Designing a nanobody against ribosomal protein uL23

The target is uL23, a protein of the large ribosomal subunit, here from the Microgenomates group. The sequence shown may cover just one domain.

Target sequence: MNIGDVIIAPVITEKSMKDAGRGRYTFKVANGANKPLIKQAIESKFKVKVLKIMVSLIKGKTERRGIKREEFVKTAWKKATVQLAKDQKIALFDVGGQEEKK

The binder is a 117-residue nanobody, and both chains are numbered sequentially rather than by an antibody scheme.

Starting binder: QVQLVESGGGLVQAGDSLRLSCAASGRTDSIQVLGWFRQAPGKERERVASIYIVLDYIDYADSVKGRFTISRDNAKRTLYLQMNTLKPEDTAVYYCAARESNAPAYWGQGTQVTVSS

A model of the two together, with the target as the first chain:
Amino acid sequence: MNIGDVIIAPVITEKSMKDAGRGRYTFKVANGANKPLIKQAIESKFKVKVLKIMVSLIKGKTERRGIKREEFVKTAWKKATVQLAKDQKIALFDVGGQEEKK
Amino acid sequence: QVQLVESGGGLVQAGDSLRLSCAASGRTDSIQVLGWFRQAPGKERERVASIYIVLDYIDYADSVKGRFTISRDNAKRTLYLQMNTLKPEDTAVYYCAARESNAPAYWGQGTQVTVSS
Repeated sequence: MNIGDVIIAPVITEKSMKDAGRGRYTFKVANGANKPLIKQAIESKFKVKVLKIMVSLIKGKTERRGIKREEFVKTAWKKATVQLAKDQKIALFDVGGQEEKK
Repeated sequence: QVQLVESGGGLVQAGDSLRLSCAASGRTDSIQVLGWFRQAPGKERERVASIYIVLDYIDYADSVKGRFTISRDNAKRTLYLQMNTLKPEDTAVYYCAARESNAPAYWGQGTQVTVSS
């Protein structure tokens, strides 16, 4: 797996933005990526030092439509939360438009 | 270090289109995310669209998906917001924003968009 394909998207929610204020950043990552590969990818892409990494597999929601579409579990996806070294930050924009001020 | 100037706002009718521009100047080489925000009278400012440069990822607010398109032209150092099928609810001051890591966001002065029935 190419290191450039490991990090797919930032996860932007109220919770993940709170975590960002504490130096923890959450990303959607490729399902085949393990912790060492994800750490390397984040460190190289953002030029930061990752102190801790937690990875979870997030099960897709089951969806069934009344017209007898096949029941389909949306593809599971892998979430990675990383703790950065002090004073390192990754630029994000909050959903609500609230910014640290002053 | 970074200055942002919005333009392209105005008064239009519901259903019309507008294209907003945001010219960036100064030291822009470390910008990691660009975005458009808006603030309607009596409401809190909200995110409209973002480009995450490092990840090459674009995100939209649900209220504008399918109608608005964010884009940029690196050669012109300009961020755009194409707004189609405008509704009165889109009336707001629209702000361009940019953010570096480890720094507060830079904001433009805003451009007014007014959509009448």

The site on the target has two main parts. One is a largely nonpolar patch formed by loop residues I7 and I12, strand residues I8, A9, P10 and F27, and helix residues K45 and F46. The other is a loop stretch running from D87 to E100, with nonpolar A91, L92 and F93 in the middle and acidic residues toward the end.

Every structure here, and every gain, loss or tie in binding, comes from computation rather than measurement. Each candidate carries one or more replacements in the binder and is compared with the template, the best design so far.

1. Q: Would a candidate with R99→A in CDR3 be preferred over the template for engaging the target? A: No, the template is predicted to bind better. Binder R99 lies against target A91 and F93 and forms a salt bridge with target E99, whereas alanine only grazes the loop. The binder also shifts, and its Q32 and Y52 lose hydrogen bonds to the target backbone. The long side chain probably helps hold the whole arrangement in place.

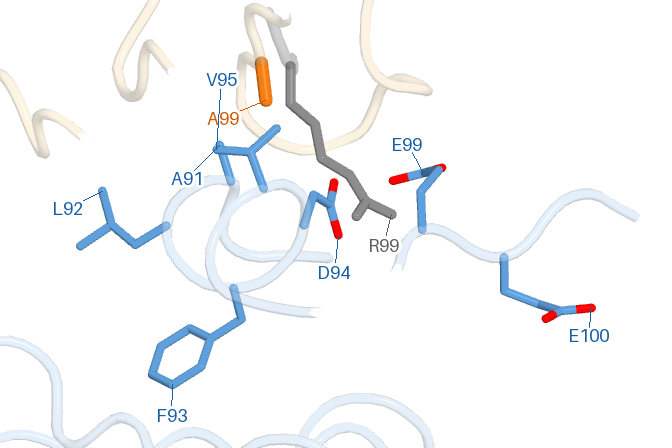
R99→A near target A91, F93 and E99, with the old side chain gray, the new one orange and target residues blue. Here and below, any dashes link polar atoms that lie close in one sampled model; the text counts only contacts that most of the models share.

2. Q: Is Y52→W in CDR2 expected to enhance or reduce affinity? A: It is expected to reduce it. Binder Y52 rests on target P10 and L92 and hydrogen-bonds to the backbone of F93. Tryptophan keeps the packing and reaches target I12, but loses the bond. The extra nonpolar contact apparently does not make up for it.

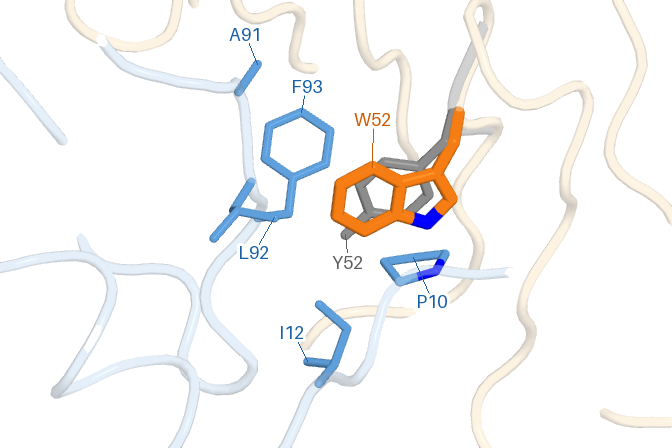
Y52→W beside target P10, I12, L92 and F93.

3. Q: Do S50→Q and L55→R, both in CDR2, give tighter, looser or unchanged binding? A: Much looser, by prediction, with no dependable model of the complex. Binder S50 only brushes target F93, while L55 nestles among target I7, A9, P10, F27 and F46. A charged arginine plausibly suits that greasy pocket poorly, but the two replacements cannot be judged separately.

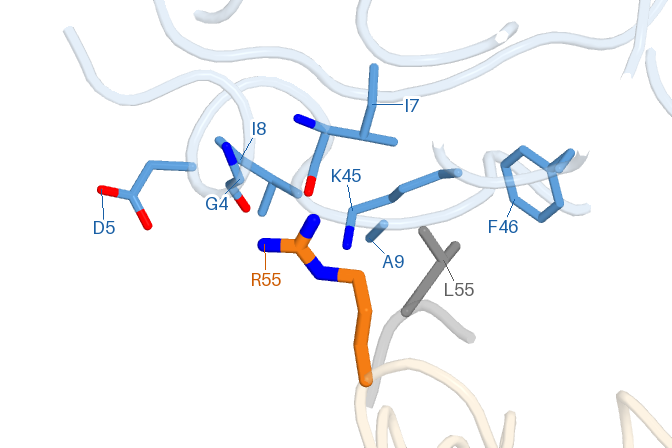
L55→R, laid onto the template's pose, near target I7, A9, K45 and F46.

4. Q: Were the binder to carry N102→Y in CDR3, how would it fare? A: Likely far worse than the template. Binder N102 hydrogen-bonds to the backbone of target K89, and with tyrosine the candidate cannot be placed reliably. A large ring may be hard to fit where a small polar side chain meets the loop.

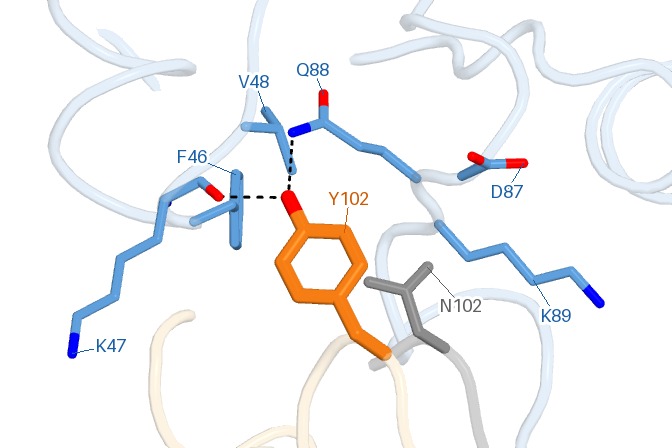
N102→Y near target D87, Q88 and K89.

5. Q: Would a candidate with S50→V in CDR2 and A105→P in CDR3 be preferred over the template? A: Yes, it is predicted to bind better, and it becomes the template. Binder S50 and A105 make only glancing contact with target F93. Valine and proline both press against it, and proline also meets target E99. Closer nonpolar packing around F93 probably explains the gain, which comes despite the loss of the salt bridge from binder R99 to target E99. Neither replacement can be credited alone.

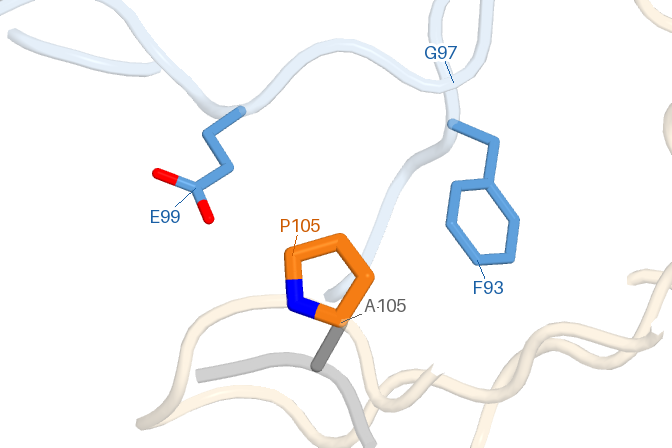
A105→P beside target F93, G97 and E99.

6. Q: Are Y52→M in CDR2 and P105→K in CDR3 together expected to enhance or reduce affinity? A: They are expected to reduce it sharply. Methionine touches target P10 and F46 but gives up L92 and the bond to the F93 backbone. Lysine leaves target F93 and E99 for a salt bridge with D94. Binder F37, A97 and R99 also lose contact with F93, although D59 gains it. Dismantling the cluster around that ring seems to cost more than the new charge pair returns.

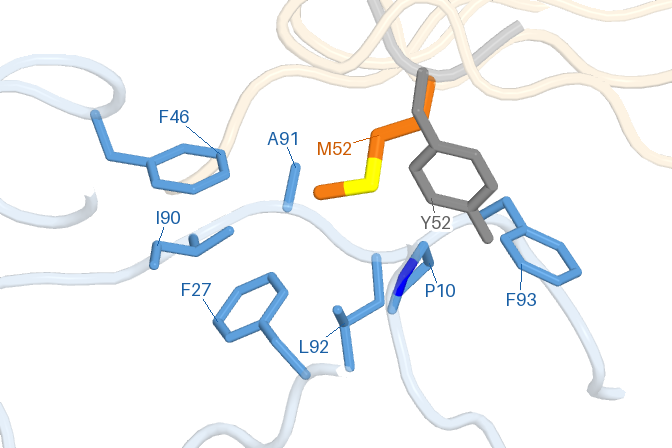
Y52→M among target P10, F46, L92 and F93.

7. Q: What is the verdict on Y52→D with Y57→F, both in CDR2: tighter, looser or the same? A: Much looser in the prediction, which finds no convincing binding arrangement. In the template, binder Y52 covers target P10 and L92, and Y57 covers A9 and P10. Aspartate would put a short, charged group against nonpolar residues, a plausible cause, though this pair does not isolate it.

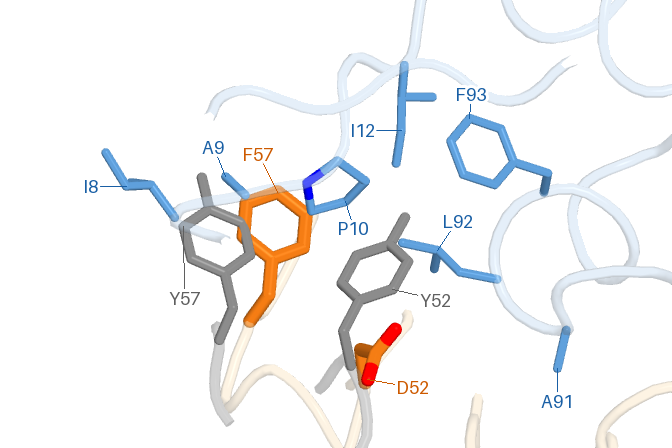
Y52→D and Y57→F near target A9, P10, L92 and F93.

8. Q: With Y57→R in CDR2, how would the binder compare with the template? A: It would likely do far worse, and its position on the target becomes uncertain. The ring of binder Y57 lies on target A9 and P10. Those side chains offer no partner for a positive charge, so a flexible arginine is probably a poor substitute.

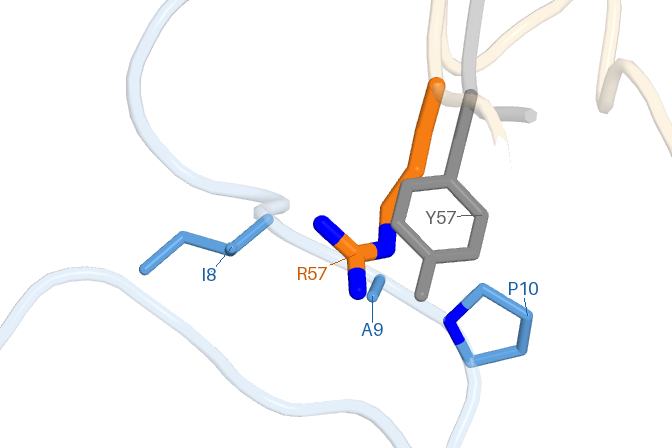
Y57→R beside target I8, A9 and P10.

9. Q: Would the E100→S candidate, altered in CDR3, be preferred for engaging the target? A: No, neither it nor the template is predicted to bind better. Glutamate and serine alike merely skim target A91, so the binder's acidic side chain seems dispensable. The template keeps E100.

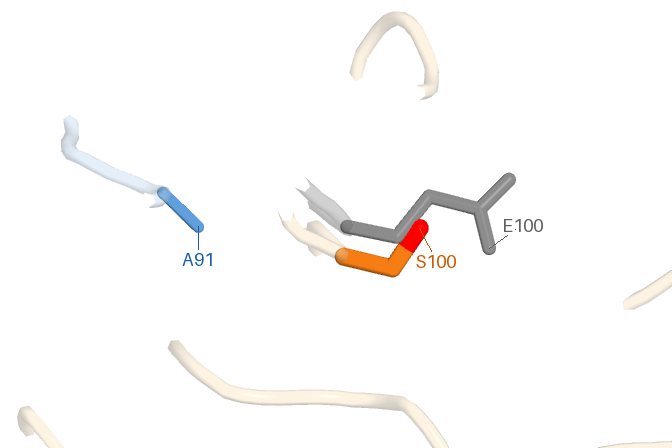
E100→S near target A91.

10. Q: Should L55→G in CDR2 be expected to raise or lower affinity? A: It is expected to lower it greatly, and no trustworthy complex emerges. Glycine removes the side chain that fills the pocket lined by target I7, A9, P10, F27 and F46. It also makes the binder's loop more flexible, and either effect could contribute.

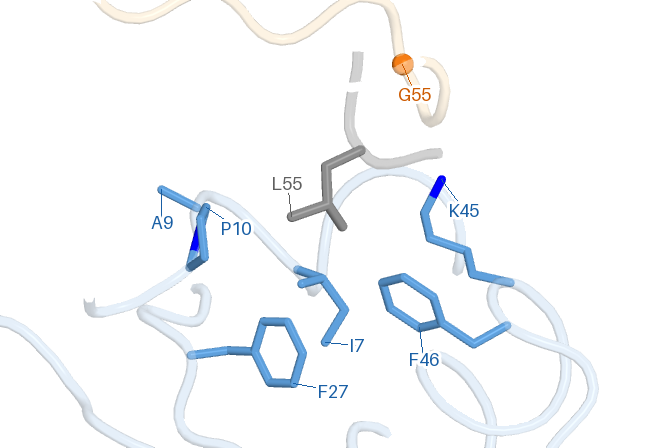
L55→G, overlaid on the template's pose, by target I7, A9, P10, F27 and F46.

11. Q: Does E100→R in CDR3 make binding tighter, looser or the same? A: Much looser, as modelled. Arginine, like glutamate, hardly reaches target A91, and elsewhere binder F37 loses contact with target G97. These small differences do not explain so large a drop. Since serine is tolerated, the trouble may lie in arginine's charge or length.

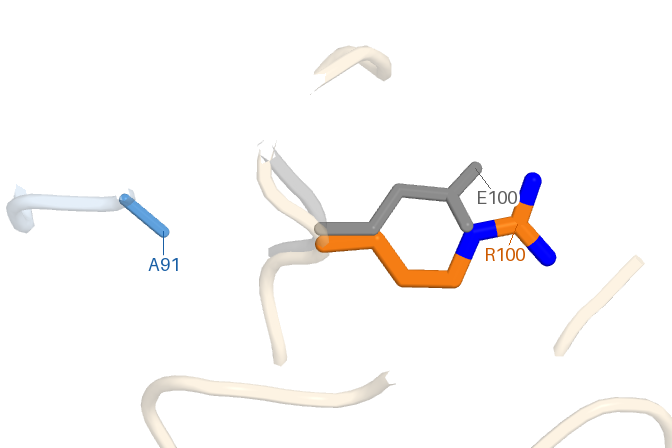
E100→R near target A91.

12. Q: How would a binder carrying R99→Y in CDR3 fare against the target? A: Likely far worse than the template, with no well-defined docking. In this template, binder R99 packs against target A91 and F93 and hydrogen-bonds to the backbone of L92. A rigid ring probably cannot reproduce arginine's combination of a flexible stem and a bond-donating tip.

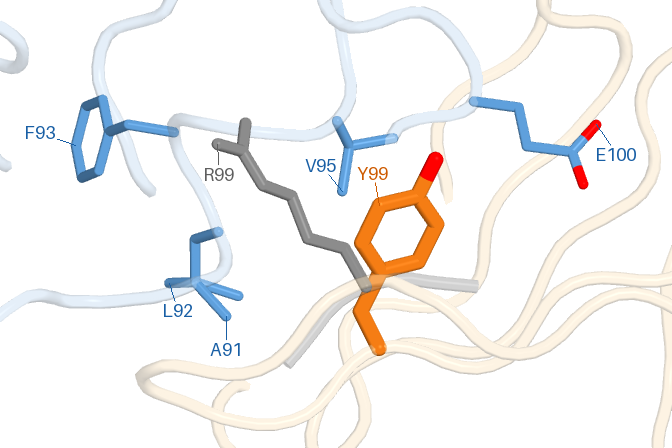
R99→Y among target A91, L92 and F93.

13. Q: Would a candidate with R99→E in CDR3 be favored over the template? A: No, the template has the better predicted binding. Glutamate keeps the packing on target A91 and F93 and bonds to the backbone of F93 instead of L92, but sits near target D94, another negative charge. Binder R47 gains backbone hydrogen bonds, while Y52 loses its own. Repulsion and this rearrangement may both count against the candidate.

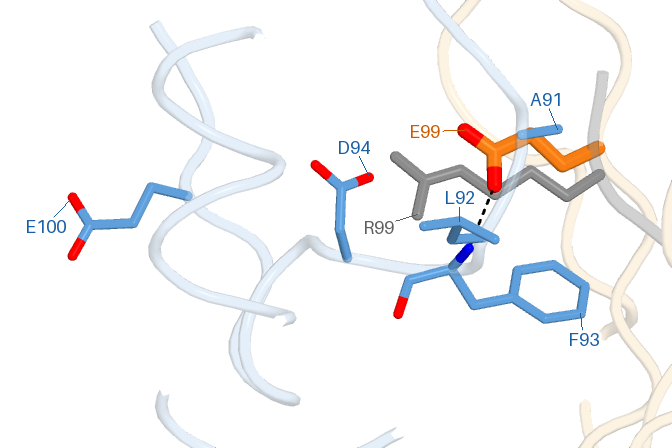
R99→E near target A91, L92, F93 and D94.

14. Q: Is S101→L in CDR3 expected to be affinity-enhancing or affinity-reducing? A: Strongly reducing, and the candidate lacks a credible bound position. Binder S101 sits lightly against target K89, I90 and A91. Leucine may be too bulky there or may disturb the shape of CDR3, so a light contact need not mean spare room.

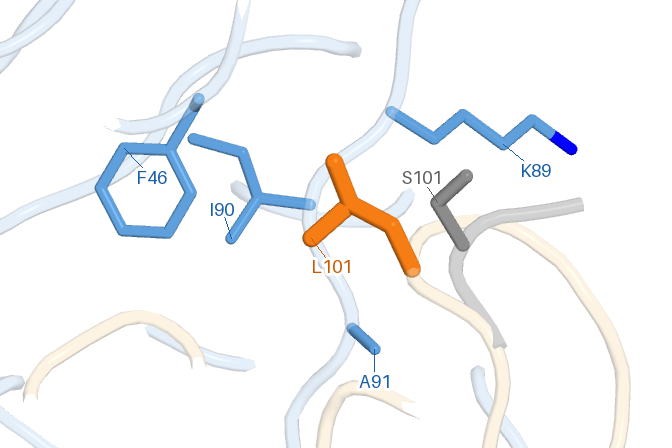
S101→L, laid onto the template's pose, near target K89, I90 and A91.

15. Q: Is binding tighter, looser or unchanged with L55→A in CDR2? A: It is predicted to be much looser, again without a reliable complex. Alanine is nonpolar and less flexible than glycine, yet it is too short to span the pocket from target I7 to F46 as leucine does. Together, the candidates at this position suggest that the pocket needs nonpolar bulk.

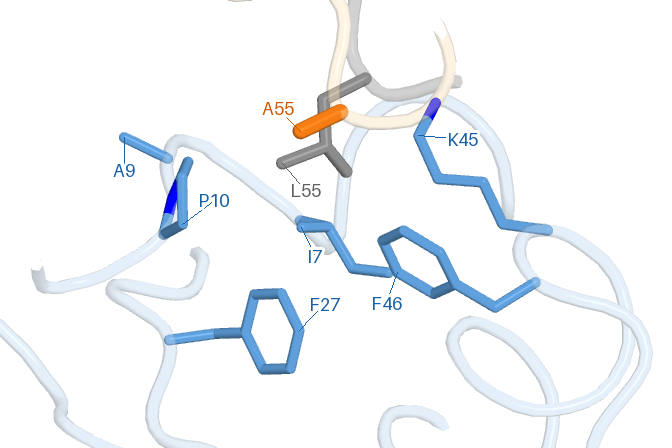
L55→A facing target I7, A9, P10, F27 and F46.

16. Q: Were the binder to carry A98→L in CDR3, how would it compare? A: Likely worse than the template. Alanine and leucine both make only marginal contact with target F93, so the larger side chain adds no packing there. The contacts do not reveal why the candidate falls behind.

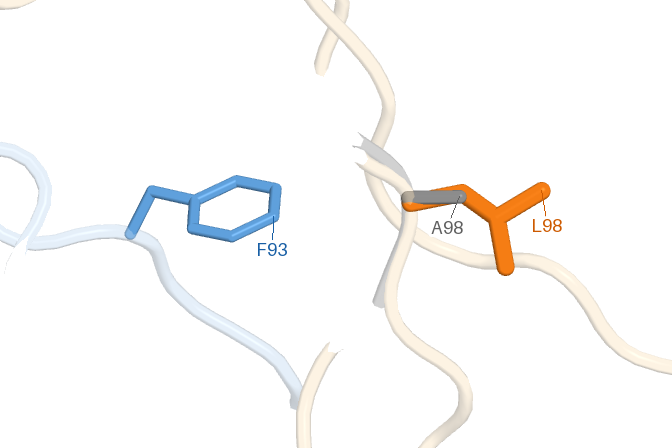
A98→L near target F93.

17. Q: Would a candidate with Y57→F alone, in CDR2, be preferred over the template? A: Yes, it is predicted to bind better and becomes the template. Phenylalanine keeps the packing on target A9 and P10, which suggests that this surface suits a ring and has no need of the hydroxyl. Elsewhere, binder R45 gains a hydrogen bond to the backbone of target G96, and binder R99 now lies against target E99. The result also points to Y52→D as the likely liability in candidate 7.

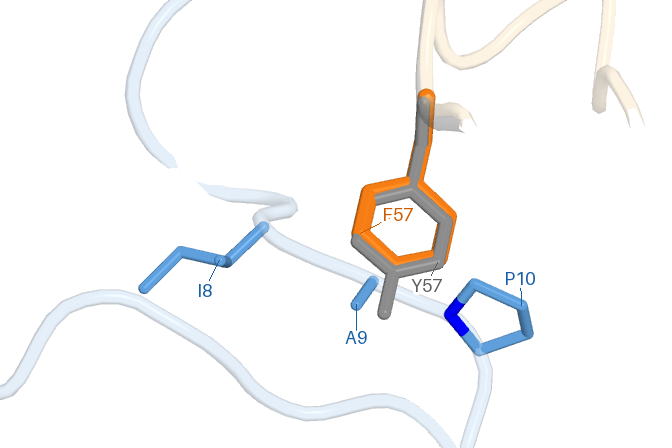
Y57→F beside target I8, A9 and P10.

18. Q: Are Y52→W and V54→L, both in CDR2, expected to enhance or reduce affinity? A: They are expected to reduce it greatly, leaving the binder's placement unresolved. In the template, binder Y52 bridges target P10 and the L92–F93 segment, and V54 rests on target K45 and F46. Both replacements add bulk and may crowd the interface, but their shares cannot be separated here.

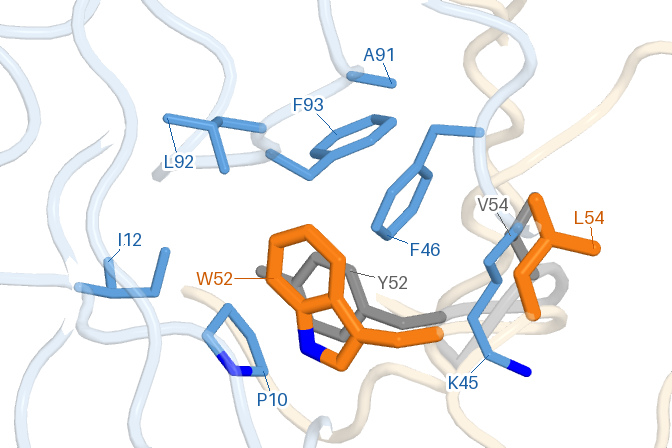
Y52→W and V54→L near target P10, K45, F46, L92 and F93.

19. Q: What is the verdict on Y52→W by itself in the current template: tighter, looser or the same? A: Much looser by prediction, with no secure fit to the target. Tryptophan lacks the hydroxyl that probably links tyrosine to the backbone of target F93. It is enough to produce a drop like that of candidate 18, so the effect of V54→L remains unknown. The penalty is larger than in candidate 2, showing that the cost of a replacement can depend on the template.

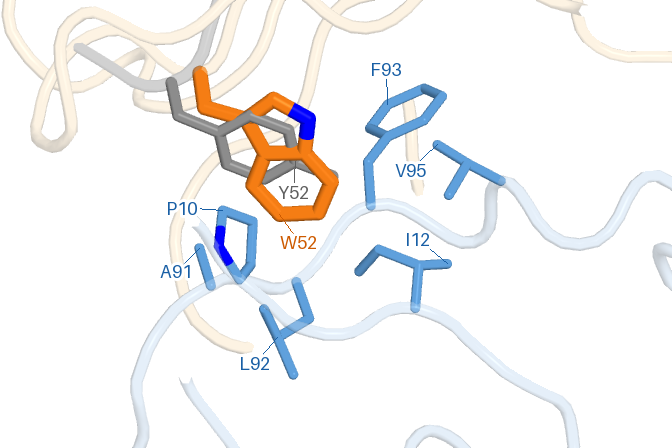
Y52→W near target P10, I12, L92 and F93.

The best design overall is candidate 17, which carries S50→V, Y57→F and A105→P. It is predicted to bind far better than the starting nanobody, and its modelled interface is well defined.

Final binder: QVQLVESGGGLVQAGDSLRLSCAASGRTDSIQVLGWFRQAPGKERERVAVIYIVLDFIDYADSVKGRFTISRDNAKRTLYLQMNTLKPEDTAVYYCAARESNAPPYWGQGTQVTVSS

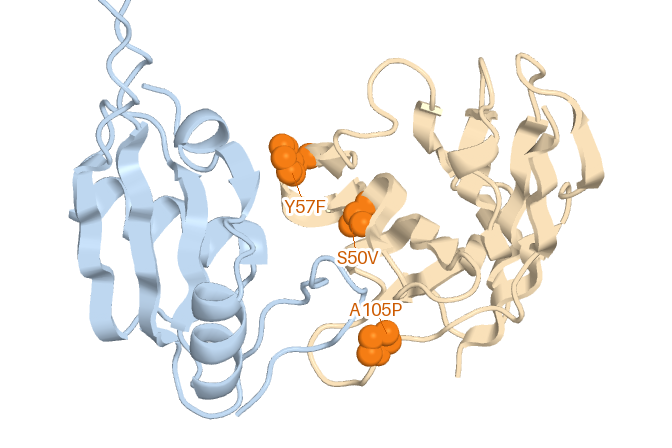
The final complex, with the target pale blue, the binder pale orange and the side chains that differ from the start as orange spheres.

On the target's nonpolar patch, the predictions favor leucine at binder position 55 to fill the pocket and phenylalanine at 57 to cover A9 and P10. They favor tyrosine at 52, which both packs and bonds to the target backbone.

On the target's loop, they favor surrounding F93 with nonpolar contacts from binder V33, F37 and A97, joined by the pair V50 and P105. Arginine is preferred at binder position 99, where in the final model it packs against A91 and F93, bonds to the L92 backbone and forms salt bridges with target E99 and E100. Binder Q32, R45 and R47 add backbone hydrogen bonds, though no candidate tests them.

The predictions argue against shrinking binder L55, replacing Y52 or R99, putting arginine at 57 or 100, and adding bulky side chains at 98, 101 or 102. They favor compact nonpolar packing that leaves the bond from Y52 to the target backbone intact.